# A nanobody against DinB from Cafeteria roenbergensis

The target is the damage-inducible protein DinB of Cafeteria roenbergensis, or possibly one domain of it. The binding site is a largely helical surface, rich in alanine, glycine and leucine, bordered by loops and a short strand.

Target sequence: MRAHLIRMSQYHRWAGLRTFDAVAALPAPEAAAGLPFHSVQGTLFHLVLADALWLGRIAGAGAVPEVVPLSLEEAASLWQAERPEIWTEKAPGLDAMREMHDALCTAWDGLLDASTEDSLAAPFRYRNTRGDALEKVLGPVLAHVFNHGTHHRGQVSAALTAAGLPYPVLDLLYFMDAAA

Starting nanobody sequence: QVQLVESGGGVVQTGDSLMLSCTVSGHTFSILSLGWFRQTPRKQREFVAAINADGSSTIYGNSVKGRFTVSRDNAKNMVYLRMNSLKPEDTAVYFCAVLAIGQTDYARREDYDYWGQGTQVTVSS

Modelled complex:
């Protein structure tokens, strides 16, 4: 499990940075795009904040990079708004979000380096954005974080195509060949 | 992988102060929570003190509270235990340890993944 999660963390950084680079060609990333988080910009902000929330739940709020300007409480409040436009309205610029993503991925790398197969198989207790107490196994939670990134990058790629722009090549095997 | 090396142990008199250091190797120090434990022969490791990743929260065992202080220097990858007003009962091997990722019970010995080799502290009457 650990070796696969380390690979997926490295892919998560690589795919995210390529996605931010591709989105830079989009003239209005804040424009409504028919996405669950309203726009390309809003979708990327949702990804960055979801990463920050999960990192804070797993390693504590002090582990969240200082470049992320919201407290975990402030970040969680966006889920409560029940209005998709808020994700665009509150989003920082693309360059700022790219920096946040890269810093969060450095934290993921450090967390996985410190992990063991035993810690990944252990119970993990947290509260969701609604305040519910939940218990999961830690390894699958990390898999969810990286899968969540892939899910939403697929939405961004579709939005780039709809805007007449090229989408980035994000195939996991392409990453594995490039890293070799 | 994380490696820990304690130093600063020795023989001191009752009432003395001593500072232990723990050097933590690897790229991950700034996200780790760390604890100090101690062990005498034929006893399980007893919780002494712990500190979270940014140093904003510290926890102490009841027998050392008010006498011991845990701190960290993330720039140097070091955690410290300052021990004041030492007693013969503080005689033990002292261990630095890393709390397992995802755990929040700082006093629970079973939740620590990485351990140093320990340093002996002996407090004479």
């Amino acid at each position: 499990m650990r070796a696969h999660l380390i690979r997926m963390s490295q892919y998560h950084r690589w795919a995210g940075l390529r996605t931010f680079d591709a989105v830079a060609a989009l003239p209005a990333p804040e424009a409504a795009a028919g996405l669950p988080f309203h726009s390309v910009q809003g979708t990327l902000f949702h990804l960055v904040l979801a990463d920050a929330l999960w990192l804070g739940r797993i390693a504590g709020a002090g582990a969240v990079p200082e470049v992320v300007p919201l407290s975990l409480e402030e970040a969680a409040s966006l889920w409560q708004a029940e209005r998709p436009e808020i994700w665009t309205e509150k989003a920082p610029g693309l360059d700022a979000m790219r920096e946040m993503h890269d810093a969060l991925c450095t934290a993921w790398d450090g967390l996985l380096d410190a992990s063991t197969e035993d810690s990944l198989a252990a119970p993990f207790r947290y509260r969701n954005t609604r305040g519910d107490a939940l218990e999961k196994v830690l390894g699958p939670v990390l898999a969810h974080v990286f899968n969540h990134g892939t899910h939403h990058r697929g939405q961004v790629s579709a939005a780039l195509t709809a805007a007449g722009l090229p989408y980035p090549v994000l195939d996991l095997l392409y990453f594995m060949d490039a890293a070799a | 992988q994380v490696q820990l090396v304690e130093s600063g142990g020795g023989v001191v008199q009752t009432g003395d102060s001593l500072m232990l250091s723990c050097t933590v190797s690897g790229h991950t120090f700034s996200i780790l929570s760390l604890g100090w434990f101690r062990q005498t022969p034929r006893k399980q490791r007893e919780f002494v003190a712990a500190i979270n990743a940014d140093g904003s929260s510290t926890i102490y065992g009841n027998s050392v509270k008010g006498r011991f202080t845990v701190s960290r220097d993330n720039a140097k990858n070091m955690v410290y235990l300052r021990m004041n007003s030492l007693k013969p009962e503080d005689t033990a091997v002292y261990f630095c340890a890393v709390l397992a990722i995802g755990q929040t019970d700082y006093a629970r010995r079973e939740d620590y993944d990485y351990w140093g080799q320990g340093t002996q502290v002996t407090v004479s009457s």

Residues are numbered sequentially along each chain, without an antibody numbering scheme. All structures and outcomes here are computed predictions, and real binding may differ. Each design is compared with the baseline, the best design up to that point.

## CDR1 on the helical face

The first design has serine in place of the binder's Thr28, a CDR1 residue lying against the target's Gly110 and Asp113. Predicted affinity is higher, and this becomes the baseline. Ser28 still touches Gly110 and now hydrogen-bonds to its backbone. Losing a methyl group probably lets the hydroxyl approach the main chain, which glycine leaves exposed.

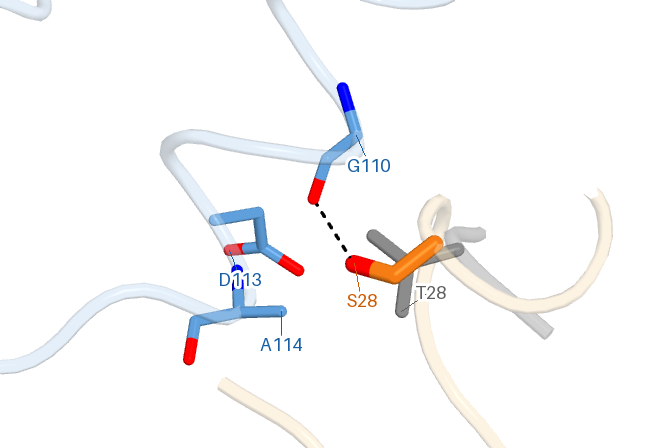
Serine in place of Thr28 near the target's Gly110, Asp113 and Ala114, with the old side chain gray, the new one orange and target residues blue. Throughout, dashed lines are the polar contacts of just the one model drawn; the description keeps to bonds found in a majority of the models.

Next comes valine in place of Ile31, which rests on the target's Ala63, Ala107, Gly110 and Leu111. The modelled interaction gets stronger, so the mutation is kept. Valine touches the same residues, while the binder's Ile101 trades contact with target Ala114 for Ser115. The shorter side chain may fit this surface more comfortably, though the contacts alone do not explain the gain.

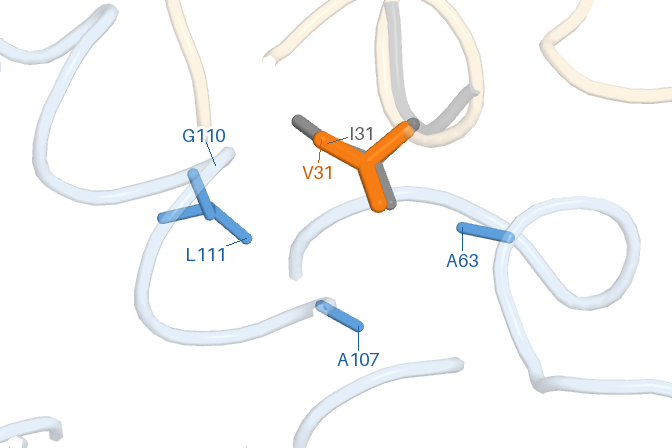
Valine in place of Ile31, with the target's Ala63, Ala107, Gly110 and Leu111.

A broader design puts isoleucine in place of Val31, arginine in place of Ser57, phenylalanine in place of Gln103 and valine in place of the binder's Asp113. In the baseline, Val31 sits on the patch just described, Ser57 has no steady contact, Gln103 hydrogen-bonds to the backbone of target Pro123, and Asp113 grazes target Ala114, Thr116 and Ser119.

This design falls far behind in the prediction. The nanobody shifts: Phe103 meets the target's Asp118, Ser119 and Ala122, and Val113 meets Ala114 and Thr116, but CDR2 loses its hold on Gly62 and Ala63. No single mutation can be blamed.

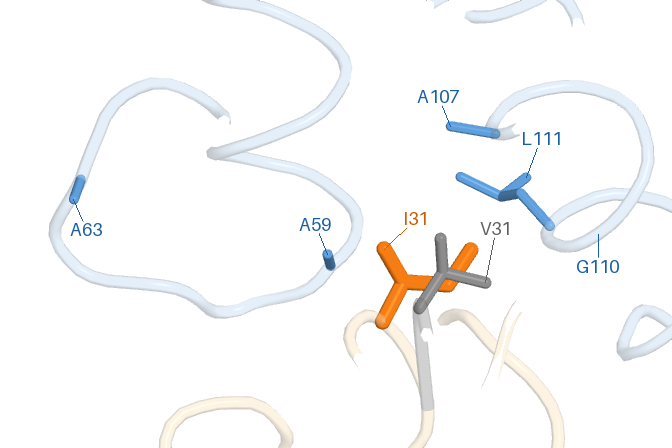
Isoleucine in place of Val31, with the target's Ala59, Ala63, Ala107, Gly110 and Leu111.

Threonine in place of Ser28 returns a methyl group to the residue that bonds to target Gly110. The design is expected to be a weaker binder. Thr28 touches Gly110 without the hydrogen bond, confirming the predicted preference for serine with Val31 now present.

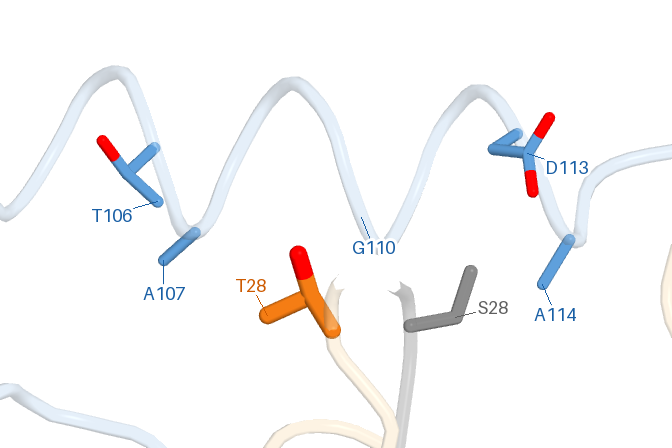
Threonine in place of Ser28, with the target's Thr106, Ala107, Gly110, Asp113 and Ala114.

## CDR3 and the edges of the site

In CDR3, the binder's Ile101 nestles against the target's Leu111, Ser115 and Leu138. With methionine in its place, predicted affinity is lower. Met101 keeps those contacts and also reaches Ile58, but the binder's Gln1 loses its backbone hydrogen bond to target Asp113. A longer, more flexible chain may seat the nanobody less well despite touching more of the target.

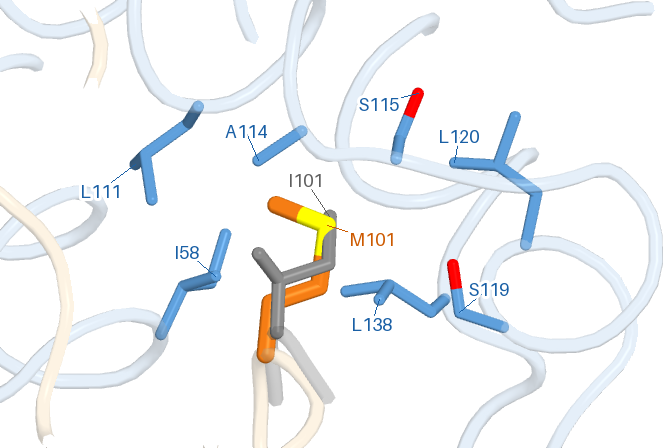
Methionine in place of Ile101, with target residues including Ile58, Leu111, Ser115 and Leu138.

The neighbouring Gly102 makes a backbone-to-backbone hydrogen bond with target Ile58. Lysine in place of Gly102 is far inferior by the score, and no reliable binding orientation emerges. Such close approach of the main chains probably leaves little room for a side chain, or requires a loop shape that glycine adopts most easily.

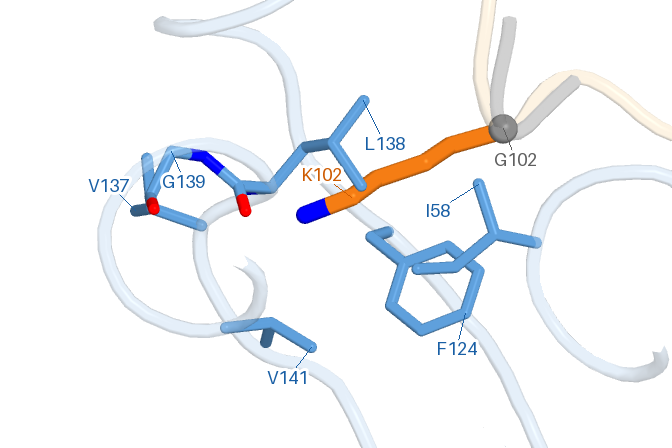
Lysine in place of Gly102, laid onto the baseline pose, with target residues including Ile58, Phe124 and Leu138.

Another design has isoleucine in place of the binder's Asp113, which only brushes the target's Ala114, Thr116 and Ser119. The modelled interaction gets much weaker. Ile113 lies against Ala114, and the nanobody moves, forming hydrogen bonds to target Thr106 and Gly60 while losing the original contacts of its Gln1, Val2 and the Ser28 hydroxyl. As with valine earlier, a hydrophobic residue here accompanies a shifted pose, suggesting that this edge is better left polar.

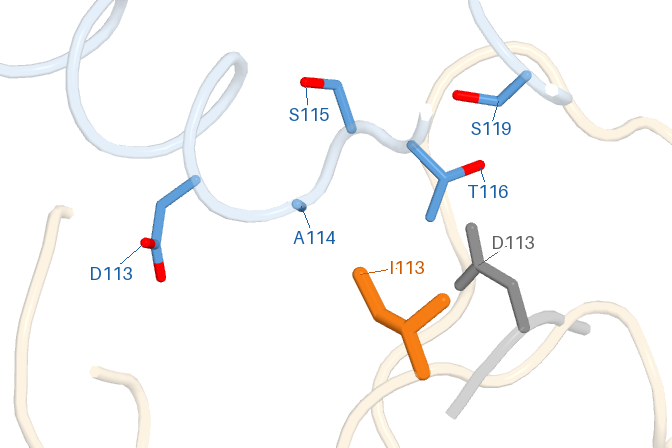
Isoleucine in place of the binder's Asp113, with the target's Asp113 through Thr116 and Ser119.

Glycine in place of Gln103 removes the side chain that bonds to the backbone of target Pro123. This design comes out behind in the prediction. Gly103 has no lasting contact, so the lost bond, and perhaps a looser loop, may account for the decline.

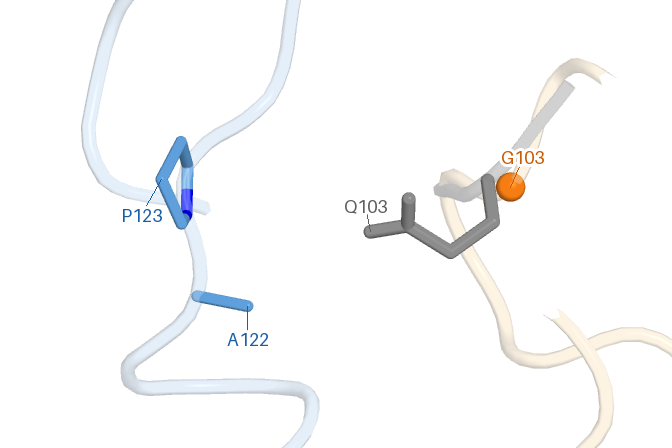
Glycine in place of Gln103, with the target's Ala122 and Pro123.

## The surface around target Gly110 and Ala114

Tyrosine in place of Ser28 substitutes an aromatic ring for the small side chain bonded to target Gly110. Predicted affinity is much lower. The ring spreads over Thr106, Asp109, Gly110 and Asp113 of the target, but the hydrogen bonds of both residue 28 and Gln1 disappear. Its bulk probably prevents a close fit to the helix.

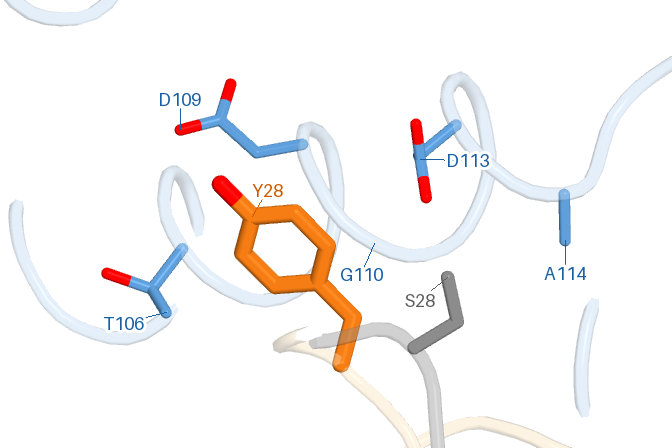
Tyrosine in place of Ser28, with the target's Thr106, Asp109, Gly110, Asp113 and Ala114.

The binder's Tyr114 leans on the target's Ala114 and hydrogen-bonds to its backbone. Asparagine in place of Tyr114 gives a design expected to bind more weakly. Asn114 scarcely reaches the alanine, apparently being too short to replace either the ring or its hydroxyl.

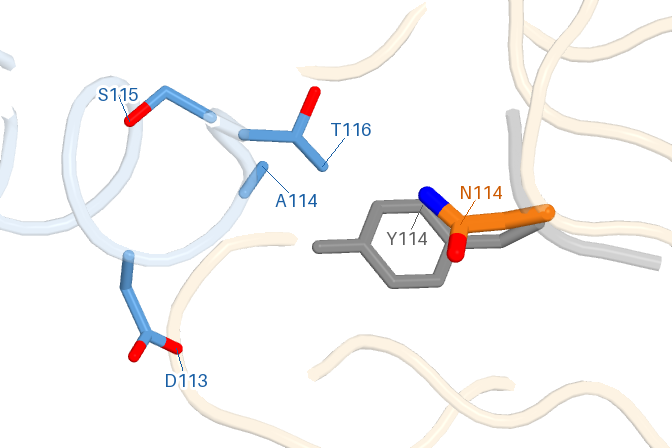
Asparagine in place of Tyr114, with the target's Asp113, Ala114, Ser115 and Thr116.

The next design combines aspartate in place of Ser28, valine in place of Ile101, arginine in place of Gly102 and serine in place of the binder's Asp113. These positions face target Gly110, the Leu111 and Leu138 patch, Ile58 and, loosely, the region around Thr116. The result is far inferior by the score, with no dependable pose. Replacing Gly102 could be enough, given the lysine result, but the effects cannot be separated.

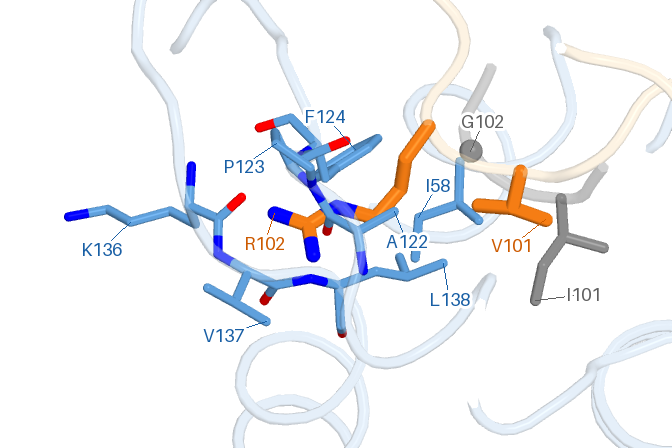
Valine in place of Ile101 and arginine in place of Gly102, laid onto the baseline pose, with target residues including Ile58, Phe124 and Leu138.

Another combination has lysine in place of Ser28, lysine in place of Ala100, alanine in place of Gly102 and histidine in place of Tyr114. Ala100 just skims target Ser119, and the others bond to the backbones of Gly110, Ile58 and Ala114, respectively. The design lands far behind in the prediction, again without a trustworthy pose. Even a methyl group at 102 may be too much, although the other mutations could equally be responsible.

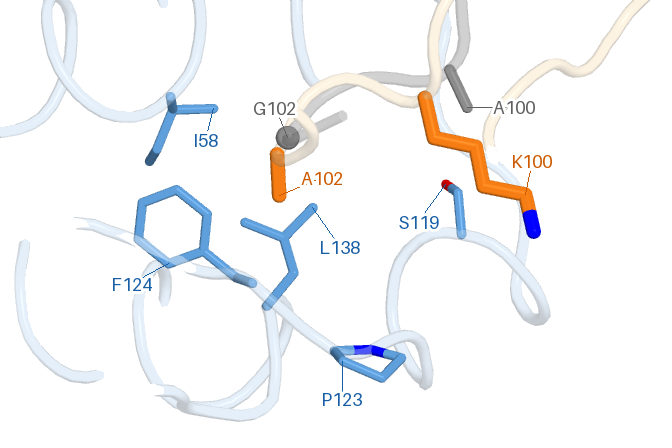
Alanine in place of Gly102 and lysine in place of Ala100, with the target's Ile58, Ser119, Pro123, Phe124 and Leu138.

Arginine in place of Ser28 changes only the residue bonded to target Gly110. The modelled interaction gets much weaker. Arg28 touches Thr106, Asp109 and Gly110 and bonds to the Thr106 backbone, but it approaches the positive charge of target Arg13, and the binder's Gln1 loses its hydrogen bond. Repulsion may add to the problem of size seen with tyrosine.

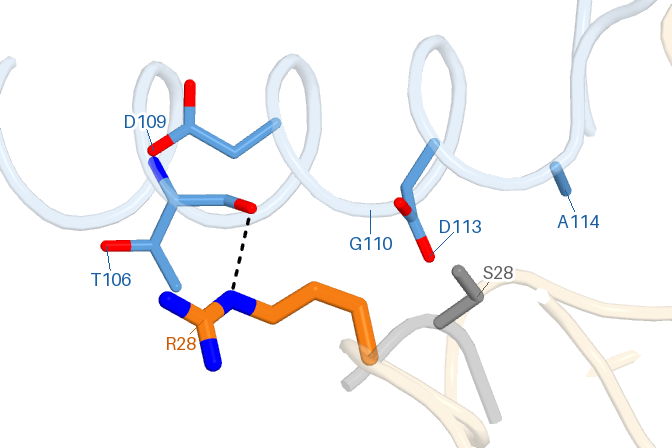
Arginine in place of Ser28, with the target's Thr106, Asp109, Gly110, Asp113 and Ala114.

Alanine in place of Ile101 shortens the side chain lying on the target's Leu111, Ser115 and Leu138. Predicted affinity is much lower. Only Leu111 stays in contact, and the binder's Ser28 loses its bond to Gly110. Together with the methionine result, this suggests that the hydrophobic patch needs filling by a side chain of the right shape.

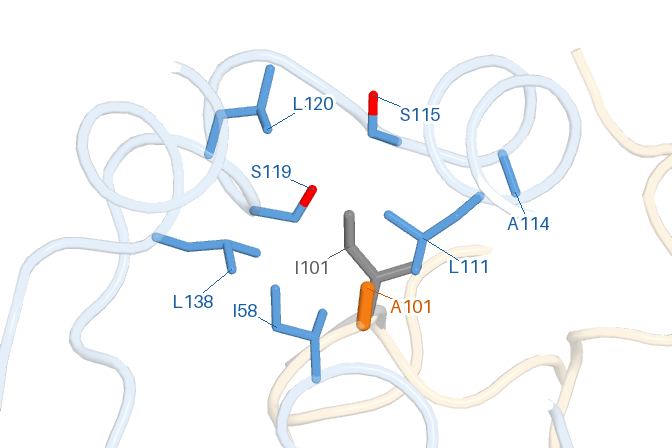
Alanine in place of Ile101, with target residues including Leu111, Ser115 and Leu138.

## The segment from target Ile58 to Ala63

The following design has lysine in place of His27, arginine in place of Ser33, asparagine in place of Asp54 and arginine in place of Gln103. Beforehand, His27 grazes target Gly110, Ser33 has no steady partner, Asp54 rests on Gly62, and Gln103 bonds to Pro123. The combination is expected to be a stronger binder and becomes the baseline, with all its mutations carried forward.

Arg33 lies against target Ala59 and hydrogen-bonds to the backbones of Ile58 and Ala59. Asn54 stays on Gly62, Lys27 and Arg103 make only glancing contacts, and the bonds to Pro123 and Gly110 are lost. Arginine is well suited to reaching backbone carbonyls, making Arg33 a plausible source of the gain, but no design tests it alone.

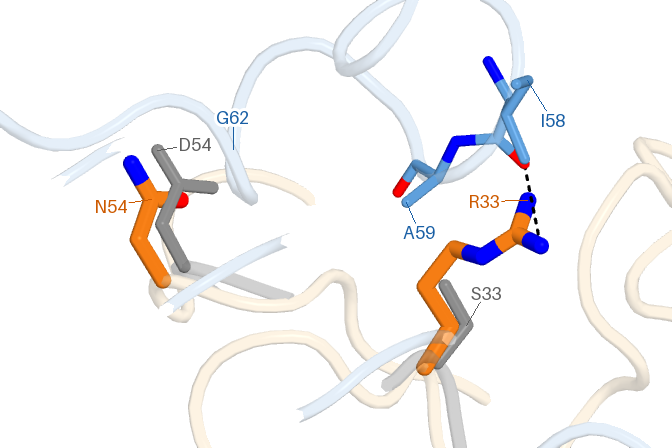
Arginine in place of Ser33 and asparagine in place of Asp54, with the target's Ile58, Ala59 and Gly62.

From this baseline comes a design with alanine in place of Arg33, glycine in place of Ala53, aspartate in place of Asn54 and asparagine in place of the binder's Asp113. Arg33 holds target Ile58 and Ala59, Ala53 touches Ala63, Asn54 touches Gly62, and Asp113 skims the region around Thr116. The design comes out far behind in the prediction. Positions 33 and 53 lose their contacts, whereas 54 and 113 keep theirs, and Ser28 gains a bond to target Thr106. The shortened side chains are the likeliest cause, though their shares are unknown.

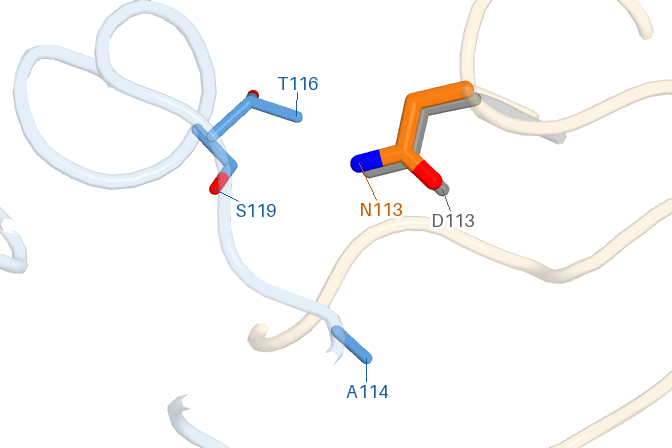
Asparagine in place of the binder's Asp113, with the target's Ala114, Thr116 and Ser119.

A further design has lysine in place of Arg33, isoleucine in place of Ala53, isoleucine in place of Gly102 and glycine in place of Arg103. The first three contact the target's Ile58, Ala59 or Ala63, while Arg103 brushes Ala122 and Pro123. It is far inferior by the score and yields no convincing pose. That matches every other design that replaces Gly102, so little can be concluded about the accompanying mutations.

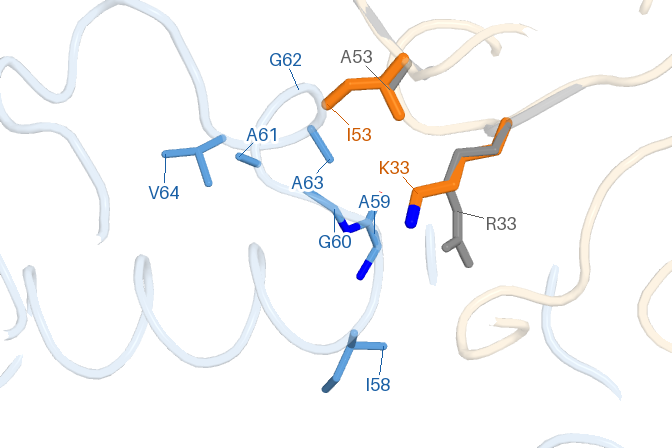
Lysine in place of Arg33 and isoleucine in place of Ala53, laid onto the baseline pose, with the target's Ile58 through Val64.

## What this target wants from a binder

The best design carries Lys27, Ser28, Val31, Arg33, Asn54 and Arg103. Its interface is modelled with confidence, and its predicted affinity is much higher than that of the starting nanobody.

Final nanobody sequence: QVQLVESGGGVVQTGDSLMLSCTVSGKSFSVLRLGWFRQTPRKQREFVAAINANGSSTIYGNSVKGRFTVSRDNAKNMVYLRMNSLKPEDTAVYFCAVLAIGRTDYARREDYDYWGQGTQVTVSS

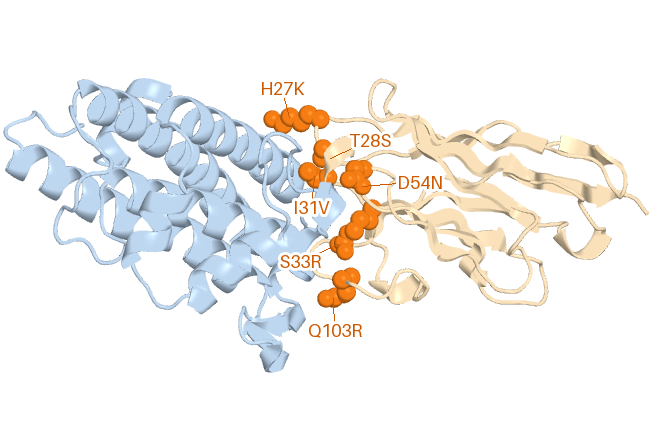
The whole final complex, with the target pale blue, the binder pale orange and side chains that differ from the start as orange spheres.

The predictions favor compact hydrophobic contacts combined with hydrogen bonds to the target's backbone. In CDR1, that means a small serine at 28 against target Gly110 and valine at 31 on Ala63, Ala107 and Leu111. In CDR3, it means isoleucine at 101 against Leu111 and Leu138, glycine at 102 beside Ile58, and tyrosine at 114 over Ala114. Arginine at 33, reaching the Ile58 and Ala59 backbones, and alanine at 53 also appear useful, though the evidence comes only from combined mutations.

The predictions disfavor bulk at 28, methionine or alanine at 101, replacement of Gly102, glycine at 103, a hydrophobic residue at 113 and a short side chain at 114. Extra contacts tend not to pay when they come with the loss of those made by the nanobody's N-terminus, Gln1 and Val2, with the target's Asp113 and Ala114.